Student: The target is a hemerythrin-like domain-containing protein from Azospirillum thermophilum: MDDKCGVSELDGEHRELLTLHNDLVHALLGRASLDLERAFLDTVHHSAALHFRTEGRLIRRTAYARAGEHLADHRRFLAGVLRLRAQATDGPSLCDAALMLRCWLVEHFQEDRDLLDWLRRQARDCL

The starting design is an 83-residue minibinder: SKEEIRREIKNVLGQLAIAFLLYRMSEKNLPRNIRDLSENADDEDLAEEIKEAIESTLENMEDIKEIIKELIEELIELLRELA

Structure prediction before any mutation:
């Protein structure tokens, strides 16, 4: 009942993605093995895809006006992660990938502000 | 040198911490995917996509377990060299 339009669920998923980002930075400072860096990118992909499935469900359920733009951003992020994963051949290349991923996460959370505001308005209307 | 060995030990411990976190994140992803599968069982294409996500997550968890085993073996060897 407290999470009528999924705002709390999305907030929780954003915090989890930020934690993963911070841990990636620490891994690169520690010179993580190639296998560990590949496992990290696979974890990012699985976690982001799950998060985007949740957002997509809520976007469709509430008829979010900017759905097309937002879903296109999701596709660009996941494709970017897959490109980084395919290019992971040694530790230095994964450092560059991690910097690009950090920049994208910051931008995505800024774009999600509008979606979260929309979902909060939908929750108030349901009351 | 012993200083180099100590630095390598710190690096291995850092990698272990990350590997454990990745495993825990993947474990948390599983019940969410299982919930989504049960909620979308009637949509055959989406249900198949979710099943593939579950299988891929489980495979990654097995890979992480192997990474942890290898890091622990490396740590033990480094501790022997320090002694």
């Amino acid at each position: 009942m407290d999470d009528k339009c999924g705002v709390s669920e999305l907030d929780g998923e954003h915090r989890e993605l930020l934690t993963l980002h911070n841990d990636l930075v620490h891994a690169l400072l520690g010179r993580a093995s190639l296998d560990l860096e590949r496992a990290f990118l696979d974890t990012v992909h699985h976690s982001a895809a799950l998060h985007f499935r949740t957002e997509g469900r809520l976007i469709r359920r509430t008829a979010y006006a900017r759905a097309g733009e937002h879903l296109a951003d999701h596709r660009r992020f996941l494709a970017g992660v897959l490109r980084l994963r395919a290019q992971a051949t040694d530790g230095p290349s994964l450092c560059d990938a991690a910097l690009m991923l950090r920049c994208w996460l910051v931008e995505h959370f800024q774009e999600d502000r509008d979606l979260l505001d929309w979902l909060r308005r939908q929750a108030r209307d349901c009351l | 040198s012993k200083e180099e060995i100590r630095r390598e030990i710190k690096n291995v411990l850092g990698q272990l911490a990350i590997a454990f976190l990745l495993y825990r994140m993947s474990e948390k992803n599983l019940p969410r995917n299982i919930r989504d599968l049960s909620e979308n069982a009637d949509d055959e294409d989406l249900a198949e996509e979710i099943k593939e996500a579950i299988e891929s997550t489980l495979e990654n968890m097995e890979d992480i377990k192997e990474i942890i085993k290898e890091l622990i073996e490396e740590l033990i060897e480094l501790l022997r060299e320090l002694a």

How does it sit?

Tutor: The structures and binding outcomes here are all computed, not measured. Two binder helices lie against a mostly helical site. On the first, Ile18 and Leu22 cover a patch including target Leu36 and Phe40, while polar residues farther along meet target Glu16, Ser47 and Arg53. The second runs past target Asp35, Thr43 and His46.

Student: Binder Leu22 packs against target Ala39, Phe40 and Thr43, Met25 against target Leu20, and Glu77 has no steady contact. Could Leu22→Ala, Met25→Gln and Glu77→Arg boost binding?

Tutor: Yes, predicted binding rises, and all three carry forward. Ala22 keeps only target Phe40, Gln25 touches Leu20 and Thr43, and Arg77 makes no steady contact. Binder Ile18 now reaches Phe40 too, so less bulk may let the helix settle better.

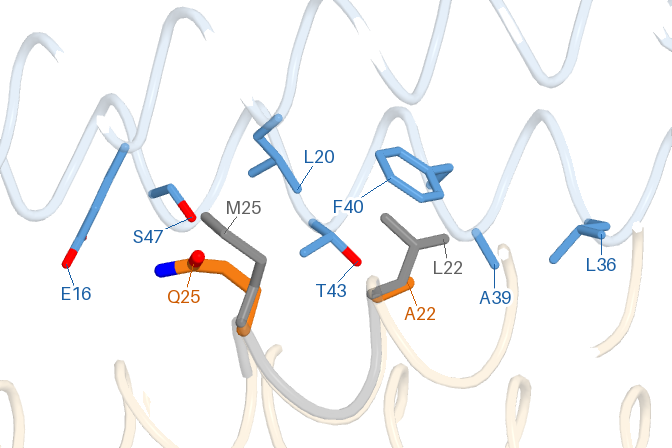
Leu22→Ala and Met25→Gln near target Leu20, Phe40 and Thr43, with old side chains gray, new ones orange and target residues blue. The close-ups each come from a single predicted structure, whose polar contacts are dashed; the description keeps to bonds found in a majority of the models.

Student: Binder Ile50 rests on target Arg53, and Ile64 grazes Ala39 and Thr43. Do Ile50→Lys and Ile64→Ser leave binding unchanged?

Tutor: No, predicted binding drops sharply, with no reliable pose. Lysine may repel target Arg53, and serine may weaken the binder's core.

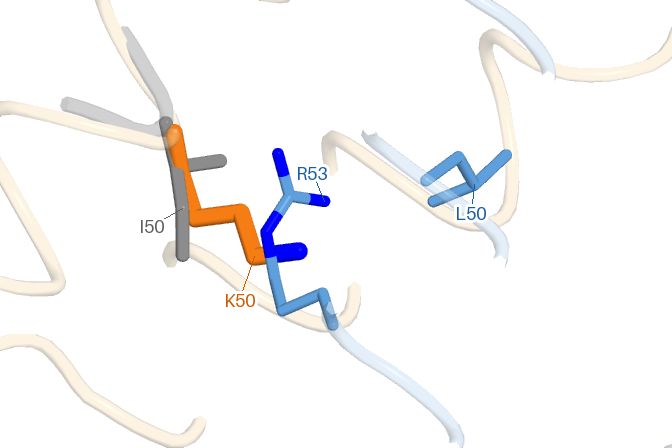
Ile50→Lys laid onto the earlier pose, beside target Leu50 and Arg53.

Student: Binder Ala22 touches target Phe40, and Gln25 touches Leu20 and Thr43. Would Ala22→Leu and Gln25→Met be a gain or a loss?

Tutor: A predicted loss. Leu22 regains target Ala39 and Thr43, while Met25 touches only Leu20. Since binder Arg77 stays, the earlier gain seems to come from the alanine, the glutamine or both.

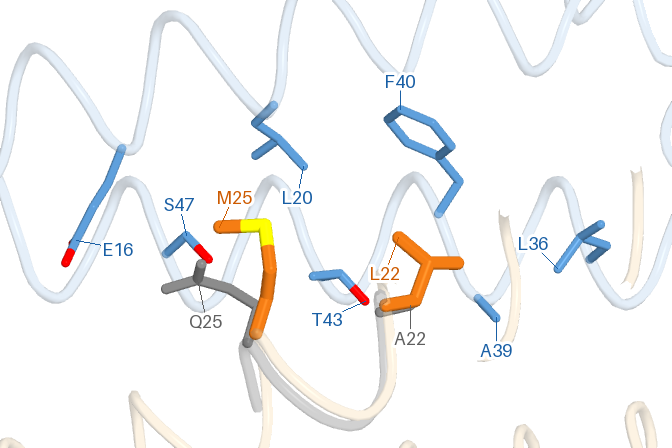
Ala22→Leu and Gln25→Met near target Leu20, Ala39, Phe40 and Thr43.

Student: Binder Ile67 lies against target Asp35 and Leu36, and Ala22 against Phe40. Do Ala22→Asn and Ile67→Met improve the fit?

Tutor: No, modelled binding is far worse, and the pose is uncertain. An amide may suit target Phe40 poorly, or flexible methionine may fit less snugly than isoleucine.

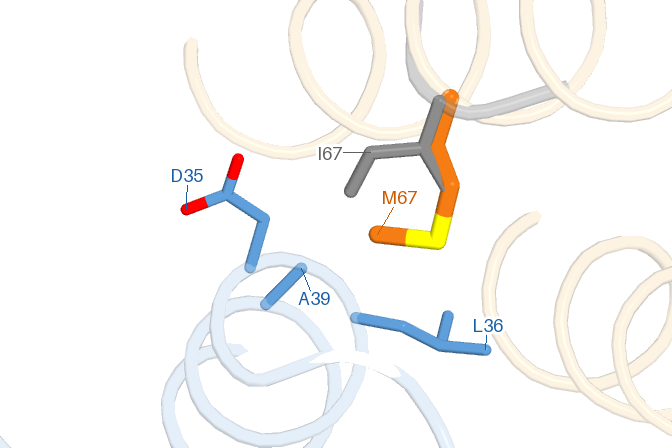
Ile67→Met laid onto the earlier pose, near target Asp35, Leu36 and Ala39.

Student: Binder Lys28 brushes target Glu16, while Asn60 hydrogen-bonds to Thr43 and the Ala39 backbone and touches His46. Say whether Lys28→Arg with Asn60→Gln raises binding.

Tutor: It doesn't; predicted binding falls steeply. The binder sits differently, with Arg28 against target Leu10 and hydrogen-bonded to His14, and Gln60 without a steady partner. Either longer side chain could have unsettled the original pose.

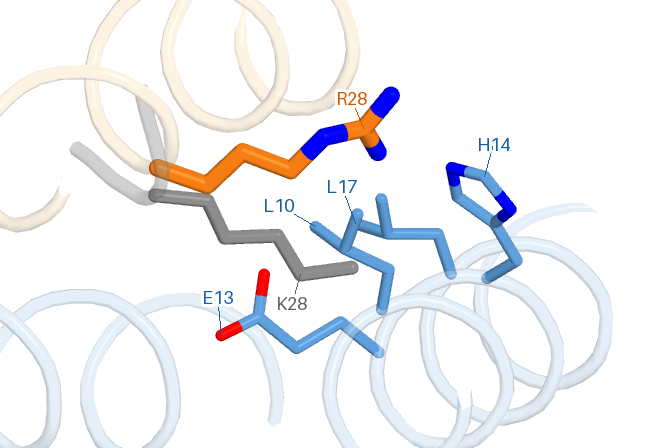
Lys28→Arg near target Leu10 and His14, with the old binder laid onto the new pose.

Student: Binder Ala19 just reaches target Leu36, which Ile67 contacts along with Asp35. Which way does affinity move with Ala19→Ser and Ile67→Val?

Tutor: Far downward in the prediction, and no pose is trustworthy. Both replacements probably weaken the nonpolar cover over target Leu36.

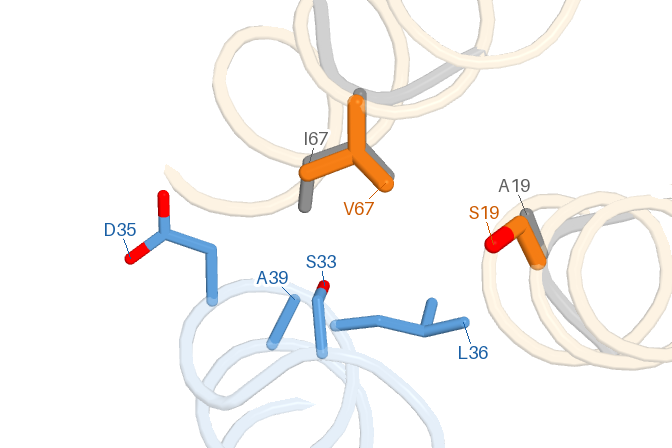
Ala19→Ser and Ile67→Val laid onto the earlier pose, around target Asp35 and Leu36.

Student: With binder Lys28 at the edge of target Glu16, and Ile67 on Asp35 and Leu36, could Lys28→Pro and Ile67→Phe boost binding?

Tutor: No, they are expected to reduce it greatly, leaving no dependable pose. Proline tends to break helices, and the ring may crowd target Leu36.

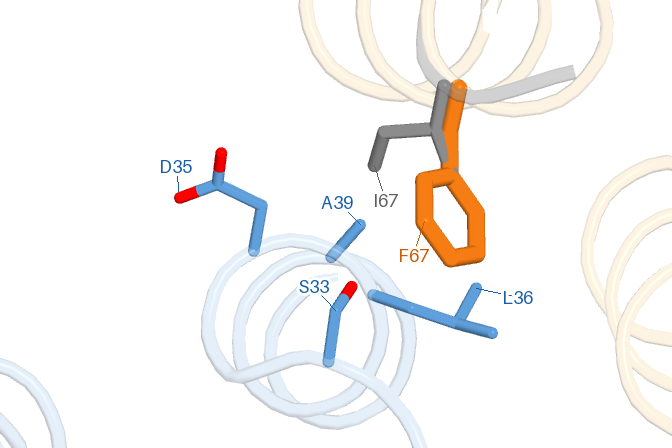
Ile67→Phe laid onto the earlier pose, near target Asp35, Leu36 and Ala39.

Student: Binder Leu21 touches target Asp23, and Asn60 has its hydrogen bonds to Ala39 and Thr43 and its contact with His46. Do Leu21→Ile and Asn60→Leu leave binding unchanged?

Tutor: No, predicted binding goes up, making this the best design so far. Ile21 adds target Phe40, and Leu60 packs against Ala39, Asp42, Thr43 and His46. Broader packing plausibly outweighs the lost hydrogen bonds, though neither replacement can be credited alone.

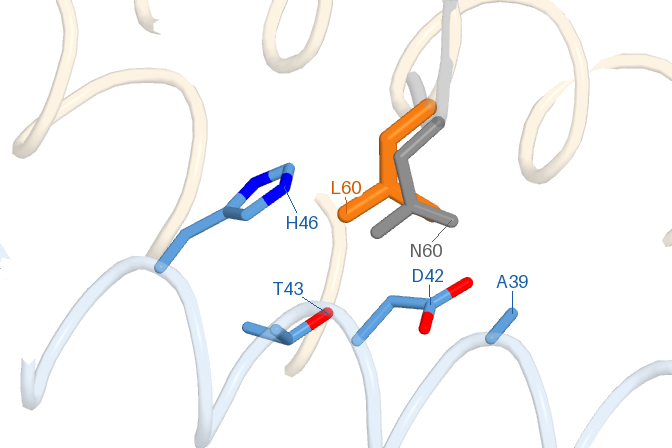
Asn60→Leu among target Ala39, Asp42, Thr43 and His46.

Student: Binder Gln25 now hydrogen-bonds to target Glu16 besides touching Leu20 and Thr43, and Thr57 skims His46. Are Gln25→Glu and Thr57→Val a gain or a loss?

Tutor: A computed loss. Glu25 keeps the packing and bonds to target Ser47, but its negative charge probably repels Glu16. Val57 gains target His46 while binder Leu60 loses it.

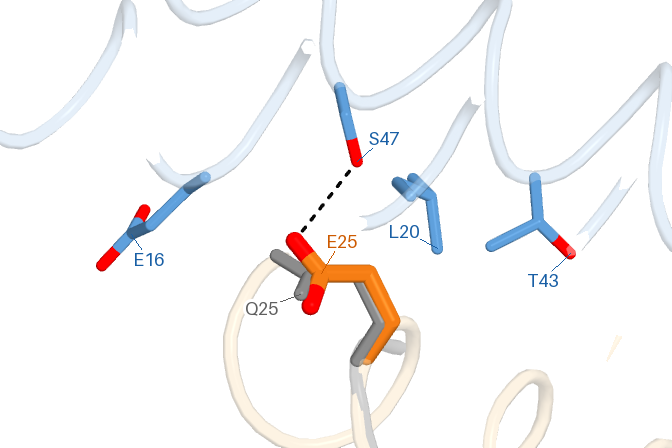
Gln25→Glu near target Glu16, Leu20, Thr43 and Ser47.

Student: Binder Arg35 sits near target Arg57, Gln25 bonds to Glu16, Thr57 skims His46, and Leu60 covers the patch around Thr43. Do Gln25→Phe, Arg35→Lys, Thr57→Val and Leu60→Phe improve complementarity?

Tutor: No, predicted binding worsens greatly. Phe25 cannot hydrogen-bond to target Glu16, Phe60 loses Thr43, Val57 touches His46, and Lys35 has no steady contact. Binder Ala22 also leaves target Phe40, so the rings may be wedging the surfaces apart.

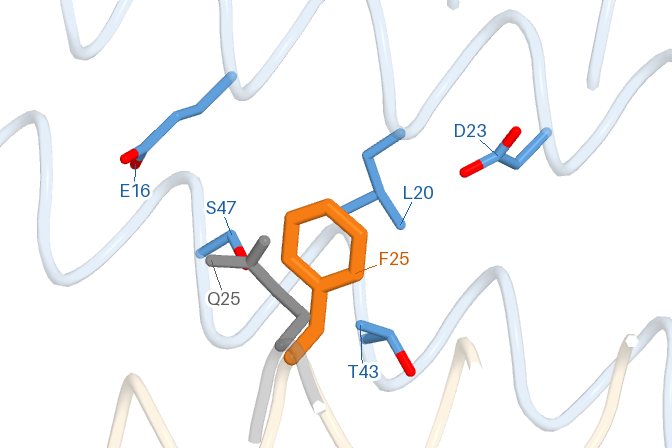
Gln25→Phe near target Glu16, Leu20 and Thr43.

Student: Binder Asn33 hydrogen-bonds to target Arg53, and Ile50 leans on it. Say whether Asn33→Gln with Ile50→Arg raises binding.

Tutor: It doesn't; computed binding is much lower, and the pose shifts. Gln33 gives up the bond and touches target Leu50. Arg50 puts a positive charge against target Arg53, so repulsion is plausible, as with lysine earlier.

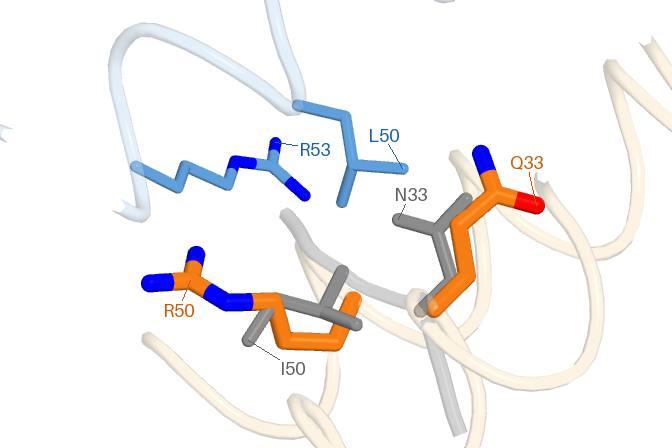
Asn33→Gln and Ile50→Arg beside target Leu50 and Arg53.

Student: Binder Asn29 hydrogen-bonds to target Ser47, and Ser56 to His46. Glu39 grazes target Arg57, and Ile64 grazes Ala39 and Thr43. Where does affinity go with Asn29→Ser, Glu39→Ile, Ser56→Ala and Ile64→Gly?

Tutor: Downward, by prediction. Both hydrogen bonds go, and Ile39 and Gly64 have no steady contact. Binder Gln25 picks up target Ser47, apparently without making up the loss. Glycine may also loosen the second helix.

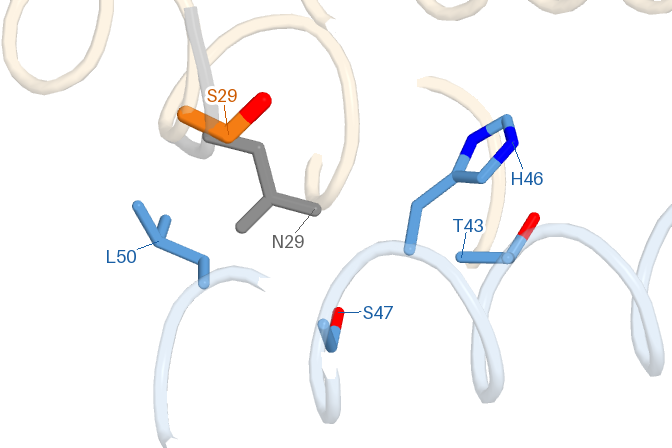
Asn29→Ser near target His46, Ser47 and Leu50.

Student: Binder Ala22 nestles against target Phe40 and Thr43, and Ser56 bonds to His46. Could Ala22→Thr and Ser56→Asn boost binding?

Tutor: No, they are predicted to reduce it. Thr22 keeps both contacts, but Asn56 loses the bond, binder Ile21 leaves target Phe40, and Lys28 loses a salt bridge to target Glu16. Branched threonine may need more room than there is.

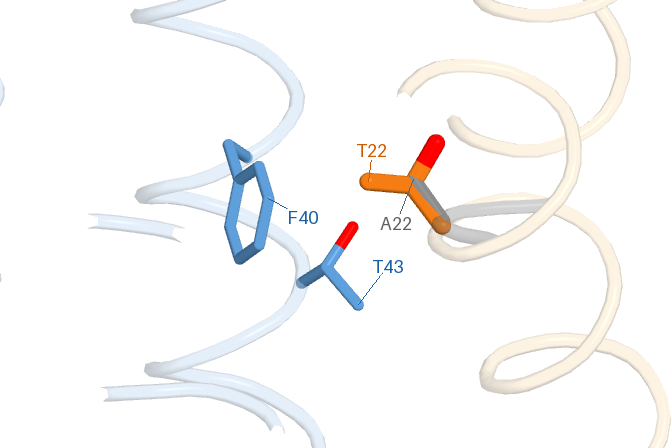
Ala22→Thr beside target Phe40 and Thr43.

Student: Binder Gln15 touches target Ala32 and Leu36 and bonds to the Ser33 backbone. Ile21 touches target Asp23 and Phe40, and Asn29 bonds to Ser47. Do Gln15→Met, Ile21→Tyr and Asn29→Gln leave binding unchanged?

Tutor: No, modelled binding goes down a long way. Met15 keeps the packing but loses the backbone bond. Tyr21 bonds to target Asp23, and Gln29 keeps Ser47, with both packing more widely. Their bulk may displace binder Gln25, which loses target Glu16 and Thr43.

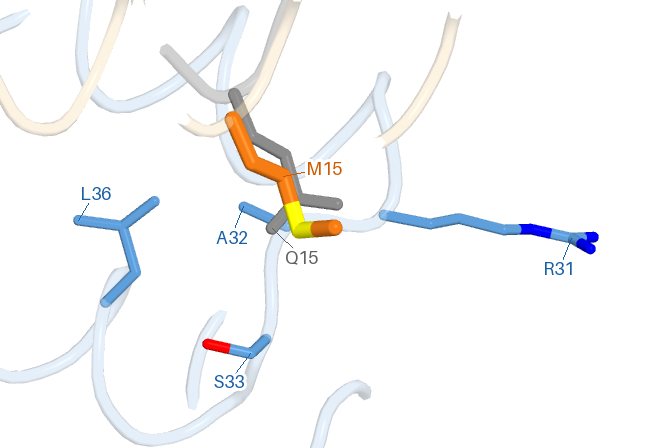
Gln15→Met near target Ala32, Ser33 and Leu36.

Student: Binder Ser56 bonds to target His46, which Thr57 only skims. Would Ser56→Ala and Thr57→Ile be a gain or a loss?

Tutor: Neither; predicted binding is about level, and the best design so far stands. Ile57 packs against target His46, while the serine's bond and binder Leu60's contact there disappear. That bond seems dispensable, or the new packing offsets it.

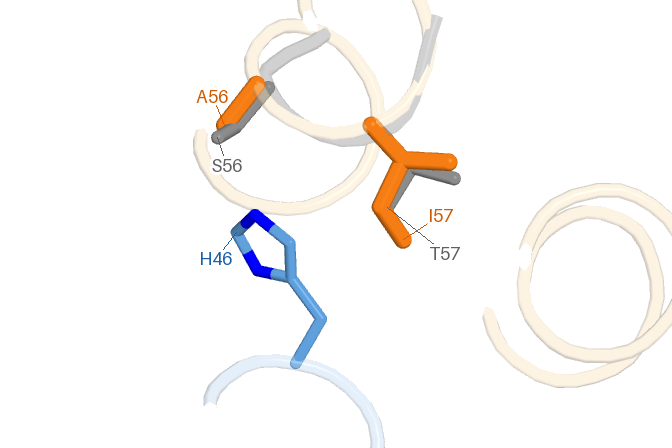
Ser56→Ala and Thr57→Ile beside target His46.

Student: Binder Gln25 bonds to target Glu16, Thr57 skims His46, and Ile67 covers Asp35 and Leu36. Do Gln25→Met, Thr57→Leu and Ile67→Arg improve the fit?

Tutor: No, expected binding worsens. Met25 touches target Glu16, Leu20 and Thr43 without a hydrogen bond, and Leu57 takes His46 from binder Leu60. Arg67 forms no salt bridge with target Asp35 and only brushes Ser33. The lost bond and the lost packing on target Leu36 may both matter.

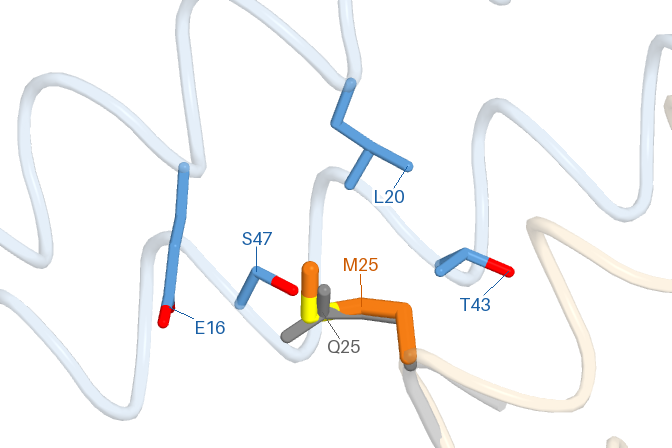
Gln25→Met near target Glu16, Leu20 and Thr43.

Student: Binder Ile21 spans target Asp23 and Phe40, and Asn29 bonds to Ser47. Say whether Ile21→Thr with Asn29→Ser raises binding.

Tutor: It doesn't; predicted binding is far lower. Thr21 keeps only target Phe40, Ser29 loses Ser47, and binder Gln25 swaps target Glu16 for Ser47. Both new side chains are probably too short for their old roles.

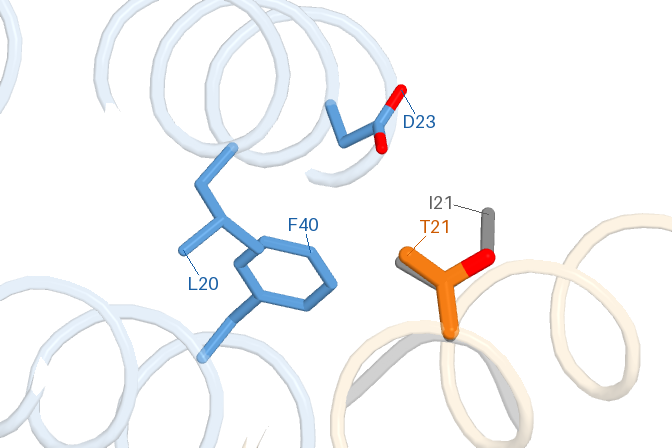
Ile21→Thr near target Leu20, Asp23 and Phe40.

Student: Binder Asn11 grazes target Gly30 and Arg31, Ser26 grazes Thr43, and Gly14 and Pro31 have no steady contact. Which way does affinity move with Asn11→Ser, Gly14→Phe, Ser26→Asn and Pro31→Ala?

Tutor: Upward in the prediction, so all four are kept. Phe14 lies over target Ala27 and Gly30, whose small size leaves room for a ring, and Asn26 hydrogen-bonds to Thr43. Binder Gln25 now bonds to both target Glu16 and Ser47. Ser11 and Ala31 have no steady contact, but removing glycine and proline may steady the helix. The credit can't be divided.

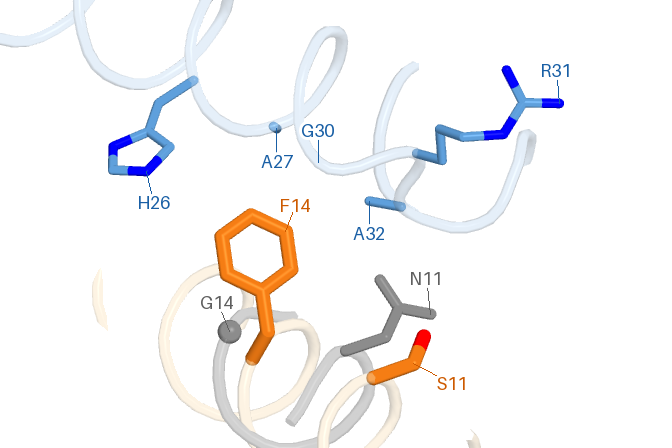
Gly14→Phe and Asn11→Ser near target Ala27, Gly30 and Arg31.

Student: Which design is best overall?

Tutor: That last mutant, predicted to bind far better than the start, with a confidently modelled interface: SKEEIRREIKSVLFQLAIAFIAYRQNEKNLARNIRDLSENADDEDLAEEIKEAIESTLELMEDIKEIIKELIEELIRLLRELA

It carries Asn11→Ser, Gly14→Phe, Leu21→Ile, Leu22→Ala, Met25→Gln, Ser26→Asn, Pro31→Ala, Asn60→Leu and Glu77→Arg.

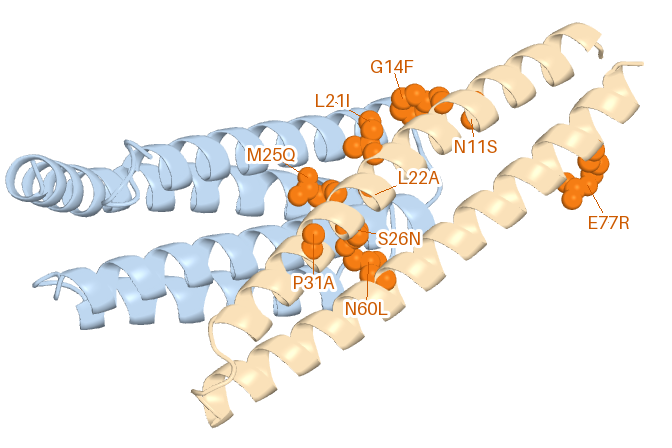
The final complex, with the target pale blue, the binder pale orange and side chains that differ from the start as orange spheres.

Student: So what does this target want from a binder?

Tutor: Replacements came in groups, so each preference is an inference. The predictions favor well-fitted nonpolar cover over target Ala27, Leu36 and Phe40, supplied by binder Phe14, Ile18, Ala19, Ile21 and Ile67, with a small alanine at 22. Binder Leu60 suits the stretch from target Ala39 to His46.

Alongside that, they favor neutral amides of matching length: binder Gln15 for the target Ser33 backbone, Gln25 for Glu16 and Ser47, Asn26 for Thr43, Asn29 for Ser47 and Asn33 for Arg53. Binder Lys28 and Arg32 pair with target Glu16, and binder Asp36 with target Arg53.

They disfavor a negative charge at binder position 25, a positive one at 50, anything bulkier than alanine at 22, rings at 21, 25 or 60, and trimming Ile21, Asn29 or Ile64. Every mutant that replaces binder Ile67 also has weaker predicted binding, so that isoleucine is best kept.